# Designing a minibinder for the repressor Rex

Rex is a redox-sensing transcriptional repressor, here from Bacteroidota.

Target sequence: MMAKLPEKTVERLSQYRRTLLNLMQQGRTHVYSHELGHMHNYTAVQVRRDLMFIRYSGAQRKGYDVADLARYIGTVLDSETGLNLAVVGMGNLGRAITAYFSGKRPKLNLVAAFDVDPAKTDRVIAGVYCYPMRQLRQIISEKDISIAMITVPVDHAIEVTNELVLAGIKGILNFTTVPVTVPPHVYLEEYDMITSIEKVAYFVMSMQKQD

Starting binder, a helical protein of 94 residues: MTKEERYRKMDRAKNKMEDASDEEFEKFEKLFEKLKNNEKVKPFLKGPNGDKYYAFYLGAFAYYFEDDEEYLEYLEEIFGENGDAILEFIRRLR

The two are predicted to dock like this:
Amino acid sequence: MMAKLPEKTVERLSQYRRTLLNLMQQGRTHVYSHELGHMHNYTAVQVRRDLMFIRYSGAQRKGYDVADLARYIGTVLDSETGLNLAVVGMGNLGRAITAYFSGKRPKLNLVAAFDVDPAKTDRVIAGVYCYPMRQLRQIISEKDISIAMITVPVDHAIEVTNELVLAGIKGILNFTTVPVTVPPHVYLEEYDMITSIEKVAYFVMSMQKQD
Amino acid sequence: MTKEERYRKMDRAKNKMEDASDEEFEKFEKLFEKLKNNEKVKPFLKGPNGDKYYAFYLGAFAYYFEDDEEYLEYLEEIFGENGDAILEFIRRLR
Repeated sequence: MMAKLPEKTVERLSQYRRTLLNLMQQGRTHVYSHELGHMHNYTAVQVRRDLMFIRYSGAQRKGYDVADLARYIGTVLDSETGLNLAVVGMGNLGRAITAYFSGKRPKLNLVAAFDVDPAKTDRVIAGVYCYPMRQLRQIISEKDISIAMITVPVDHAIEVTNELVLAGIKGILNFTTVPVTVPPHVYLEEYDMITSIEKVAYFVMSMQKQD
Repeated sequence: MTKEERYRKMDRAKNKMEDASDEEFEKFEKLFEKLKNNEKVKPFLKGPNGDKYYAFYLGAFAYYFEDDEEYLEYLEEIFGENGDAILEFIRRLR
């Protein structure tokens, strides 16, 4: 069993990879640690530290090779065989996430959606087949779904989370504003846009009150 | 020590490395670069895989910041017959 990366290191590596892929599309061949750091409001030191964690030693006089570093980060972050994902809740947010994410990472496959609304089930929405919730356990098993993103109304967040855990899900990304709990064998990530907006607002207000 | 104990020590060392300030990390980075390029250490870091370099780095980091002698015992397993020599040089960071 190999030691795992720190959670914040994983987040920063994902950010670097996205930026490196964009730089490749723009025709950039090399990037310095201070440039990569500046693009993310990190120091050059932070970038070097993160790359040390994954044992990347490909720095050159011109900085890092953009394509090589992006590929190398991918070998660290990606599952060898890939992982299958589902979206639970195909309202406006669920559809937007589905449309945006599909095809962005070849090793992360969005293979199913679920909803309680009969008008949305048993059809393709945003490029993904949407199943009724009563088939949750069946489809998770049949399609080997490991990760679920939940975008259901707040009243259903806890119930859906519990059903996903019972169905054998290994990871949950919670887009609702309702905190949920999971057993230790399930990885939970909370995404809270309201808290982020309030934090920005607080610091904007604080800047305006400077003497 | 057990395999589980080694993984816990590796995780602690990684967390301490993650939590170090930029200033502290840069001080270590400069010292580590001198040690890595020392003519008596350098041959021990060469080999068929990069795991010895990484283990050396984590061990040096843990010892420099935390004085963790137990983690150095783990490094002996990684470096084998060269373990005592490598540990002697790591201890000179202090």

The site on Rex included its N-terminal stretch, from Met1 to Arg12, and a helix with flanking loops, from Thr43 to Ser57. All structures, and all verdicts on whether a change helped or hurt binding, were computed rather than measured. Each candidate was built from the best design so far, called the working design, and compared with it.

## 1. F25T+E26T

F25T+E26T rendered the binder far less sticky toward Rex in the prediction. On the binder's second helix, Phe25 had rested against the target's Val45 and Arg49, while Glu26 touched Val45 and formed a salt bridge with Arg48. The candidate had no reliable pose. Threonine is short, uncharged and poorly suited to helices, so either change could have contributed.

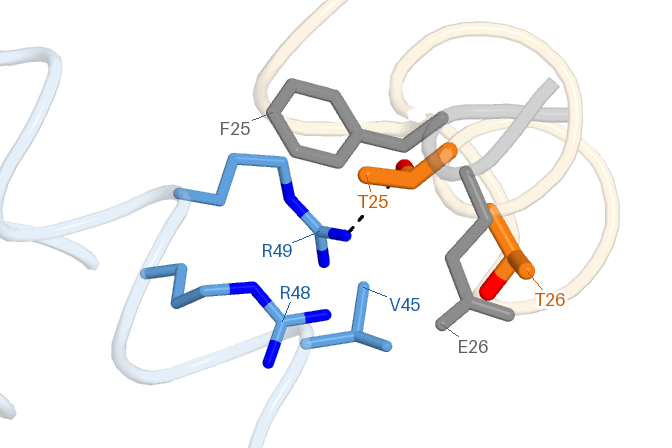
F25T+E26T near the target's Val45, Arg48 and Arg49, with old side chains gray, new ones orange and target residues blue. The close-ups each come from a single predicted structure, whose polar contacts are dashed; the text counts only contacts that most of the models share.

## 2. M10K+E18P

With M10K+E18P present, the binder's predicted hold loosened greatly. In its first helix, Met10 had touched the target's Ala3, and Glu18 had formed a salt bridge with Arg12 and hydrogen bonds with Thr9 and Arg49. No convincing placement emerged. Proline removes the acid and disrupts helices, while lysine adds charge at a nonpolar contact; their effects were not separated.

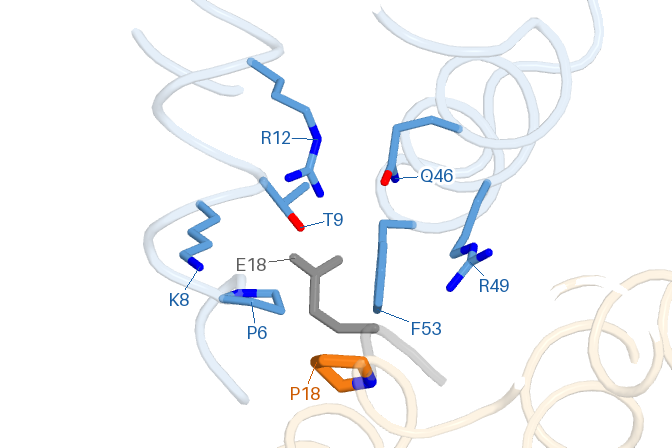
E18P laid onto the earlier pose, near the target's Thr9, Arg12 and Arg49.

## 3. E18W

E18W underperformed the working design in predicted binding. Replacing the binder's Glu18 removed a possible repulsion from the target's Asp50, but also the charge that paired with Arg12. The pose became uncertain, suggesting that a bulky ring was a poor substitute among these polar neighbors.

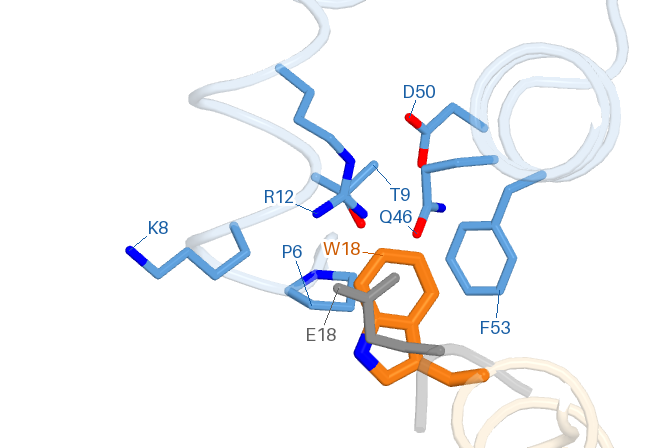
E18W beside the target's Thr9, Arg12 and Asp50.

## 4. D22V

Introducing D22V was predicted to lower binding sharply. Asp22, early in the binder's second helix, had hydrogen-bonded to the target's Thr43, touched Val45 and formed a salt bridge with Arg49. Valine can supply neither polar interaction, which probably explains why no dependable pose was found.

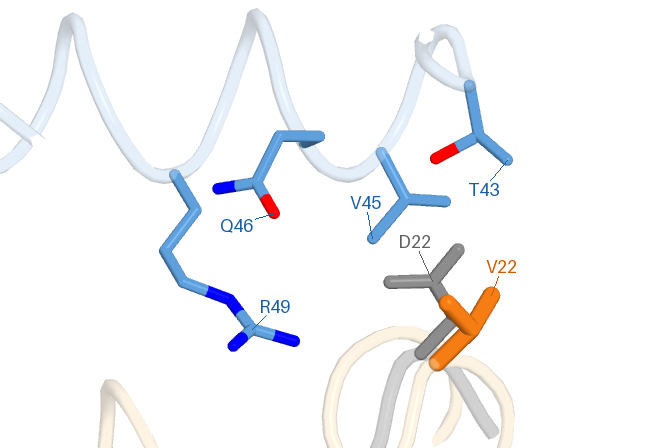
D22V beside the target's Thr43, Val45 and Arg49.

## 5. F25V

F25V made the modelled binder less sticky and left its placement unresolved. Valine kept the position hydrophobic but lacked the reach of the binder's Phe25, which had lain against the target's Val45 and Arg49. Side-chain size or shape therefore seemed to matter.

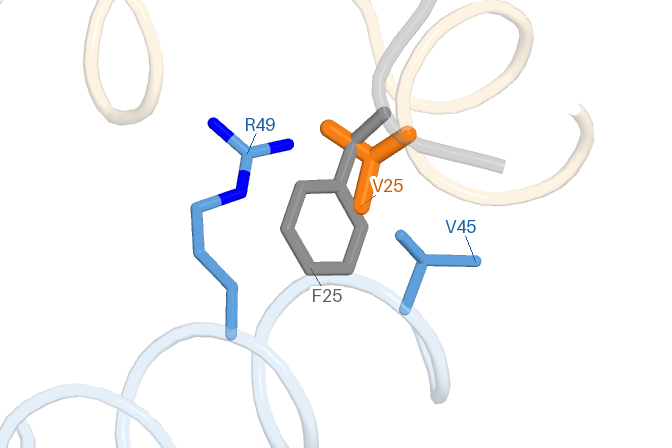
F25V beside the target's Val45 and Arg49.

## 6. M10I+M17L

Given M10I+M17L, the binder's hold was expected to tighten, and this candidate became the working design. In the first helix, Leu17 kept methionine's contact with the target's Phe53 and its backbone hydrogen bond to Arg49. Ile10 only grazed the target's Ala3, where Met10 had packed. The contacts did not explain the gain, and neither change could be credited alone.

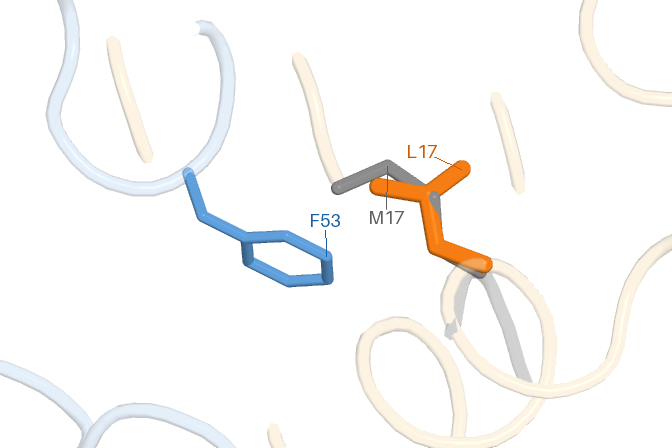
M17L beside the target's Phe53.

## 7. Y54R+I78Y

Y54R+I78Y outperformed the working design in the computation, and both changes were kept. Tyr54, on the binder's fourth helix, had leaned on the target's Phe53 and Arg55. Arg54 retained Phe53, reached Leu5 and hydrogen-bonded to the backbone of Ala3, a pattern suited to its long chain and polar tip. On the fifth helix, Tyr78 brushed the target's Met1 to Ala3, whereas Ile78 had made no lasting contact.

The pose also shifted. The binder's Glu29 and Glu33 met the target's Met52, while the binder's Lys14 left Phe53 and its Glu18 left Pro6 and Thr9. The gain could not be assigned to one change from this comparison.

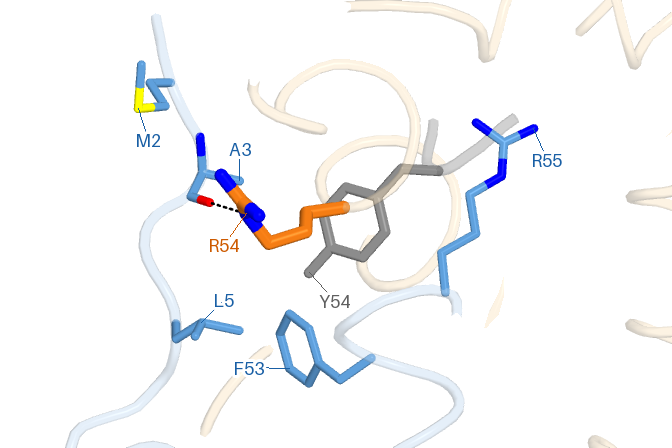
Y54R among the target's Ala3, Leu5, Phe53 and Arg55.

## 8. D51E

Introducing D51E lowered predicted binding greatly. Asp51, on the binder's fourth helix, had touched the target's Met2, but Glu51 found no stable partner. Hydrogen bonds from the binder's Ser21 and Tyr57 to the target's Arg49 also disappeared. Since the charge was unchanged, the extra length may have disturbed the fit.

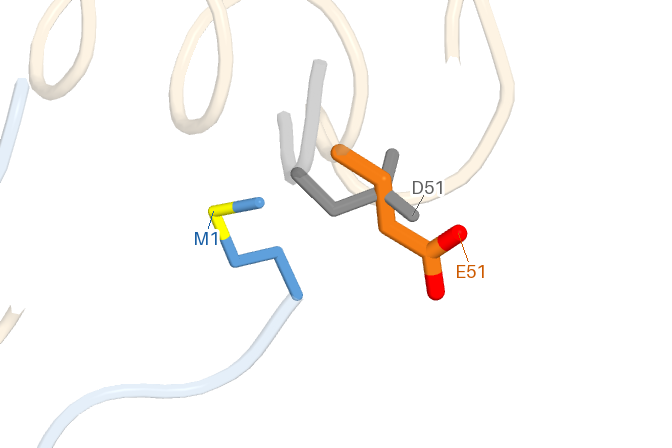
D51E near the target's Met1, with the old binder laid onto the new pose.

## 9. F65E

F65E rendered the binder stickier in the prediction and was carried forward. Neither residue at this fourth-helix position had sustained contact with Rex, and the binder's Ser21 even lost its hydrogen bond to the target's Arg49. The contacts offered no explanation, though added negative charge might suit a site rich in arginine.

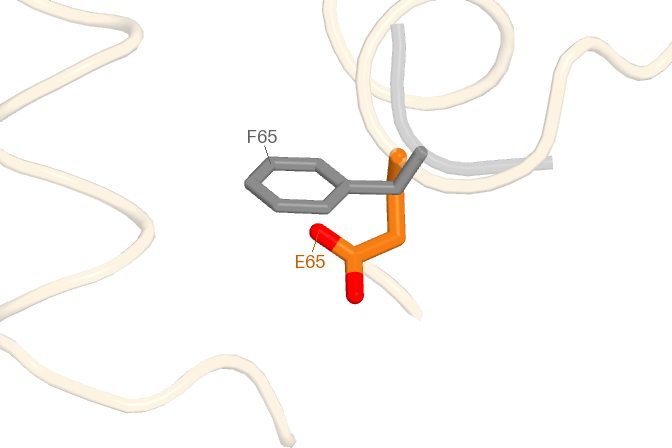
F65E, with no target residue close enough to be drawn.

## 10. K14T+L45I

With K14T+L45I in place, the modelled hold loosened. The binder's Lys14 had hydrogen-bonded to the backbone of the target's Lys4 and touched Pro6; the shorter Thr14 kept only Pro6. In the third helix, Ile45 packed against the target's Arg55 but lacked the backbone hydrogen bond Leu45 had made to it. These losses may have outweighed gains elsewhere, including a restored bond between the binder's Glu18 and the target's Thr9.

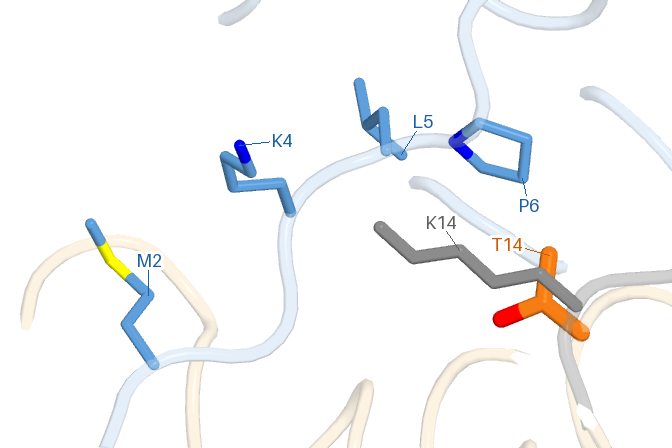
K14T beside the target's Lys4 and Pro6.

## 11. K14R+E33A

K14R+E33A fell short of the working design in predicted binding. The binder's Arg14 preserved lysine's contacts with the target's Lys4 backbone and Pro6, adding packing against Lys4. On the second helix, Ala33 no longer reached the target's Met52 as Glu33 had. That loss was a plausible cause, but it was not tested alone.

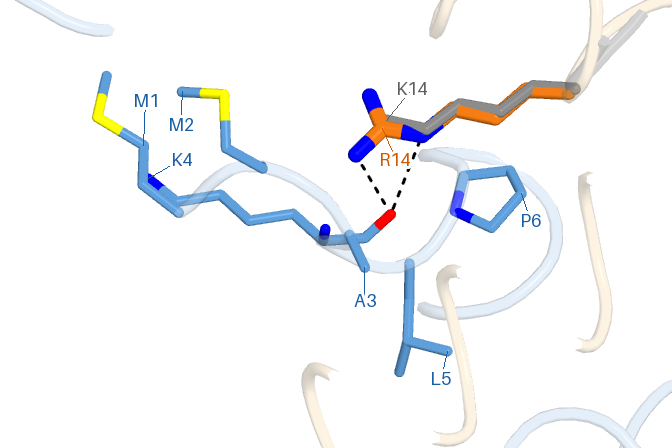
K14R beside the target's Lys4, Leu5 and Pro6.

## 12. R54Y

Introducing R54Y was predicted to reduce binding substantially. The binder's Arg54 had spanned the target's Ala3, Leu5 and Phe53, whereas the restored tyrosine touched Met2 and Phe53. The binder's Leu45 also lost its hydrogen bond to the target's Arg55. This single reversal supported a role for arginine itself, perhaps because its flexible chain better bridged the two parts of the site.

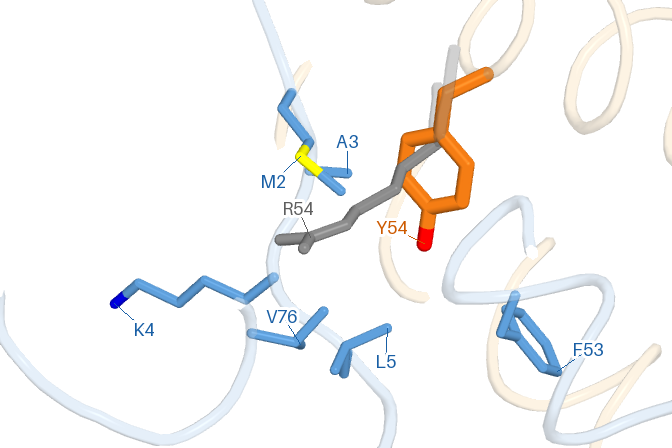
R54Y among the target's Met2, Ala3, Leu5 and Phe53.

## 13. L17V+E18F

L17V+E18F left the modelled binder much less sticky. Its Val17 kept leucine's hold on the target's Arg49 but no longer reached Phe53. Phe18 only skimmed the target's Arg12 and Arg49, giving up glutamate's salt bridge to Arg12 and packing against Lys8. Either the shorter side chain or the missing charge could have hurt, the latter echoing E18W.

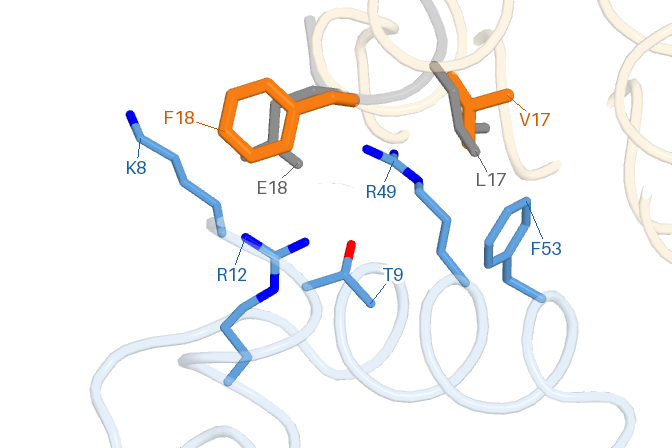
L17V+E18F near the target's Lys8, Arg12, Arg49 and Phe53.

## 14. Y74I

With Y74I present, the predicted hold tightened, and the change joined the working design. Like tyrosine, the binder's Ile74 touched the target's Met2, but now its fifth-helix neighbors Leu75 and Tyr78 did too. The smaller side chain may have let the methionine settle into a hydrophobic cradle.

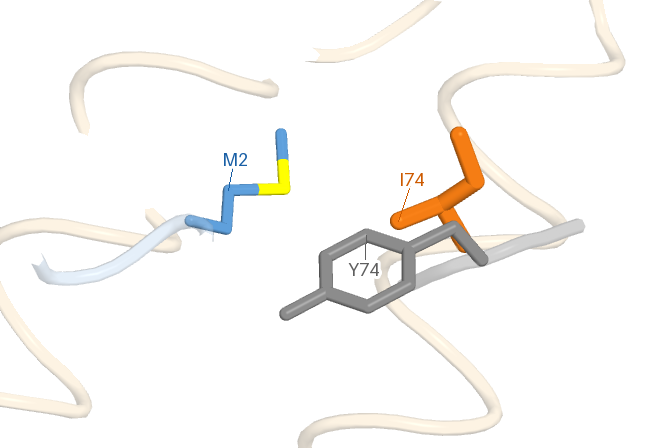
Y74I beside the target's Met2.

## 15. I10P+E33R

I10P+E33R trailed the working design by a wide margin in predicted binding and yielded no trustworthy pose. The binder's Ile10 had packed against the target's Met1 and Met2, and its Glu33 against Met52. Proline may have distorted the first helix, while arginine reversed a charge facing a positive region of Rex.

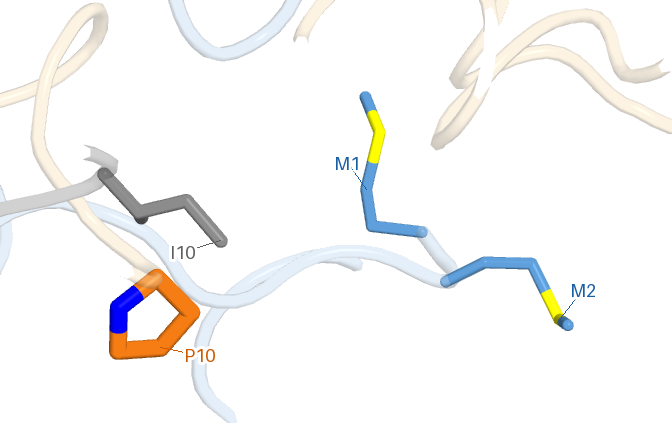
I10P beside the target's Met1 and Met2.

## 16. F25E

Introducing F25E was predicted to weaken binding severely, leaving the pose undetermined. Glutamate might in principle pair with the target's Arg49, but it could not reproduce the broad surface that the binder's Phe25 offered to Val45 and Arg49. Together with F25V, this suggested a need for a large nonpolar side chain.

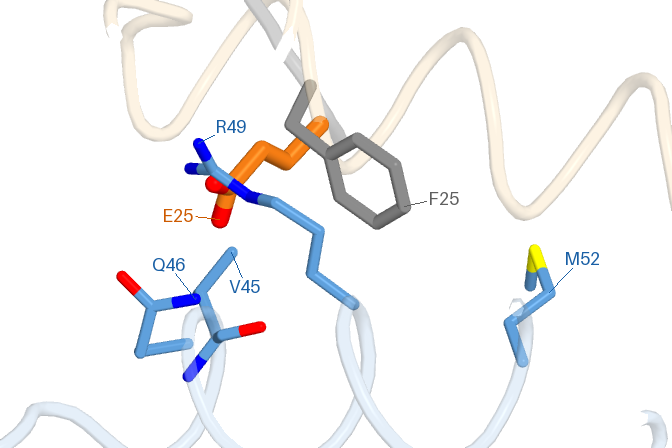
F25E laid onto the earlier pose, near the target's Val45 and Arg49.

## The resulting design and what Rex favored

The best design was candidate 14, carrying M10I+M17L+Y54R+F65E+Y74I+I78Y. Its predicted binding was far better than the starting binder's, and its interface was modelled with confidence.

Final sequence: MTKEERYRKIDRAKNKLEDASDEEFEKFEKLFEKLKNNEKVKPFLKGPNGDKYRAFYLGAFAYYEEDDEEYLEILEEYFGENGDAILEFIRRLR

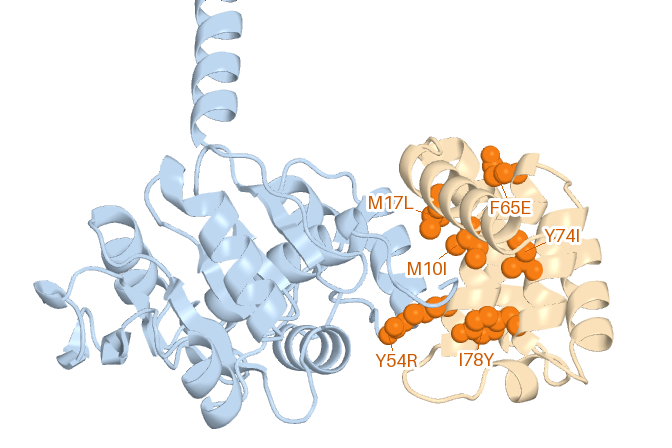
The whole final complex, with the target pale blue, the binder pale orange and the changed side chains as orange spheres.

The predictions favored acidic binder residues opposite the target's arginines: Glu18 with Arg12, Asp22 with Arg49, and Glu26 and Glu29 with Arg48. Single changes supported the first two pairings, while the others rested mainly on modelled contacts.

They also favored substantial nonpolar surfaces, with the binder's Phe25 against the target's Val45 and Arg49, and its Leu17 and Tyr57 around the target's Phe53. The binder's Ile10, Ile74, Leu75 and Tyr78 gathered around the target's Met2, and its long Arg54 linked the target's Ala3 and Leu5 to Phe53. Short Asp51 was preferred to glutamate, and Glu65 to phenylalanine away from the interface.

The predictions argued against replacing the binder's acids at 18 and 22 with hydrophobic residues, shrinking or charging Phe25, and returning position 54 to tyrosine. Helical prolines and shorter side chains at binder positions 14, 17 and 33 also appeared unfavorable, although each was tested only alongside another change.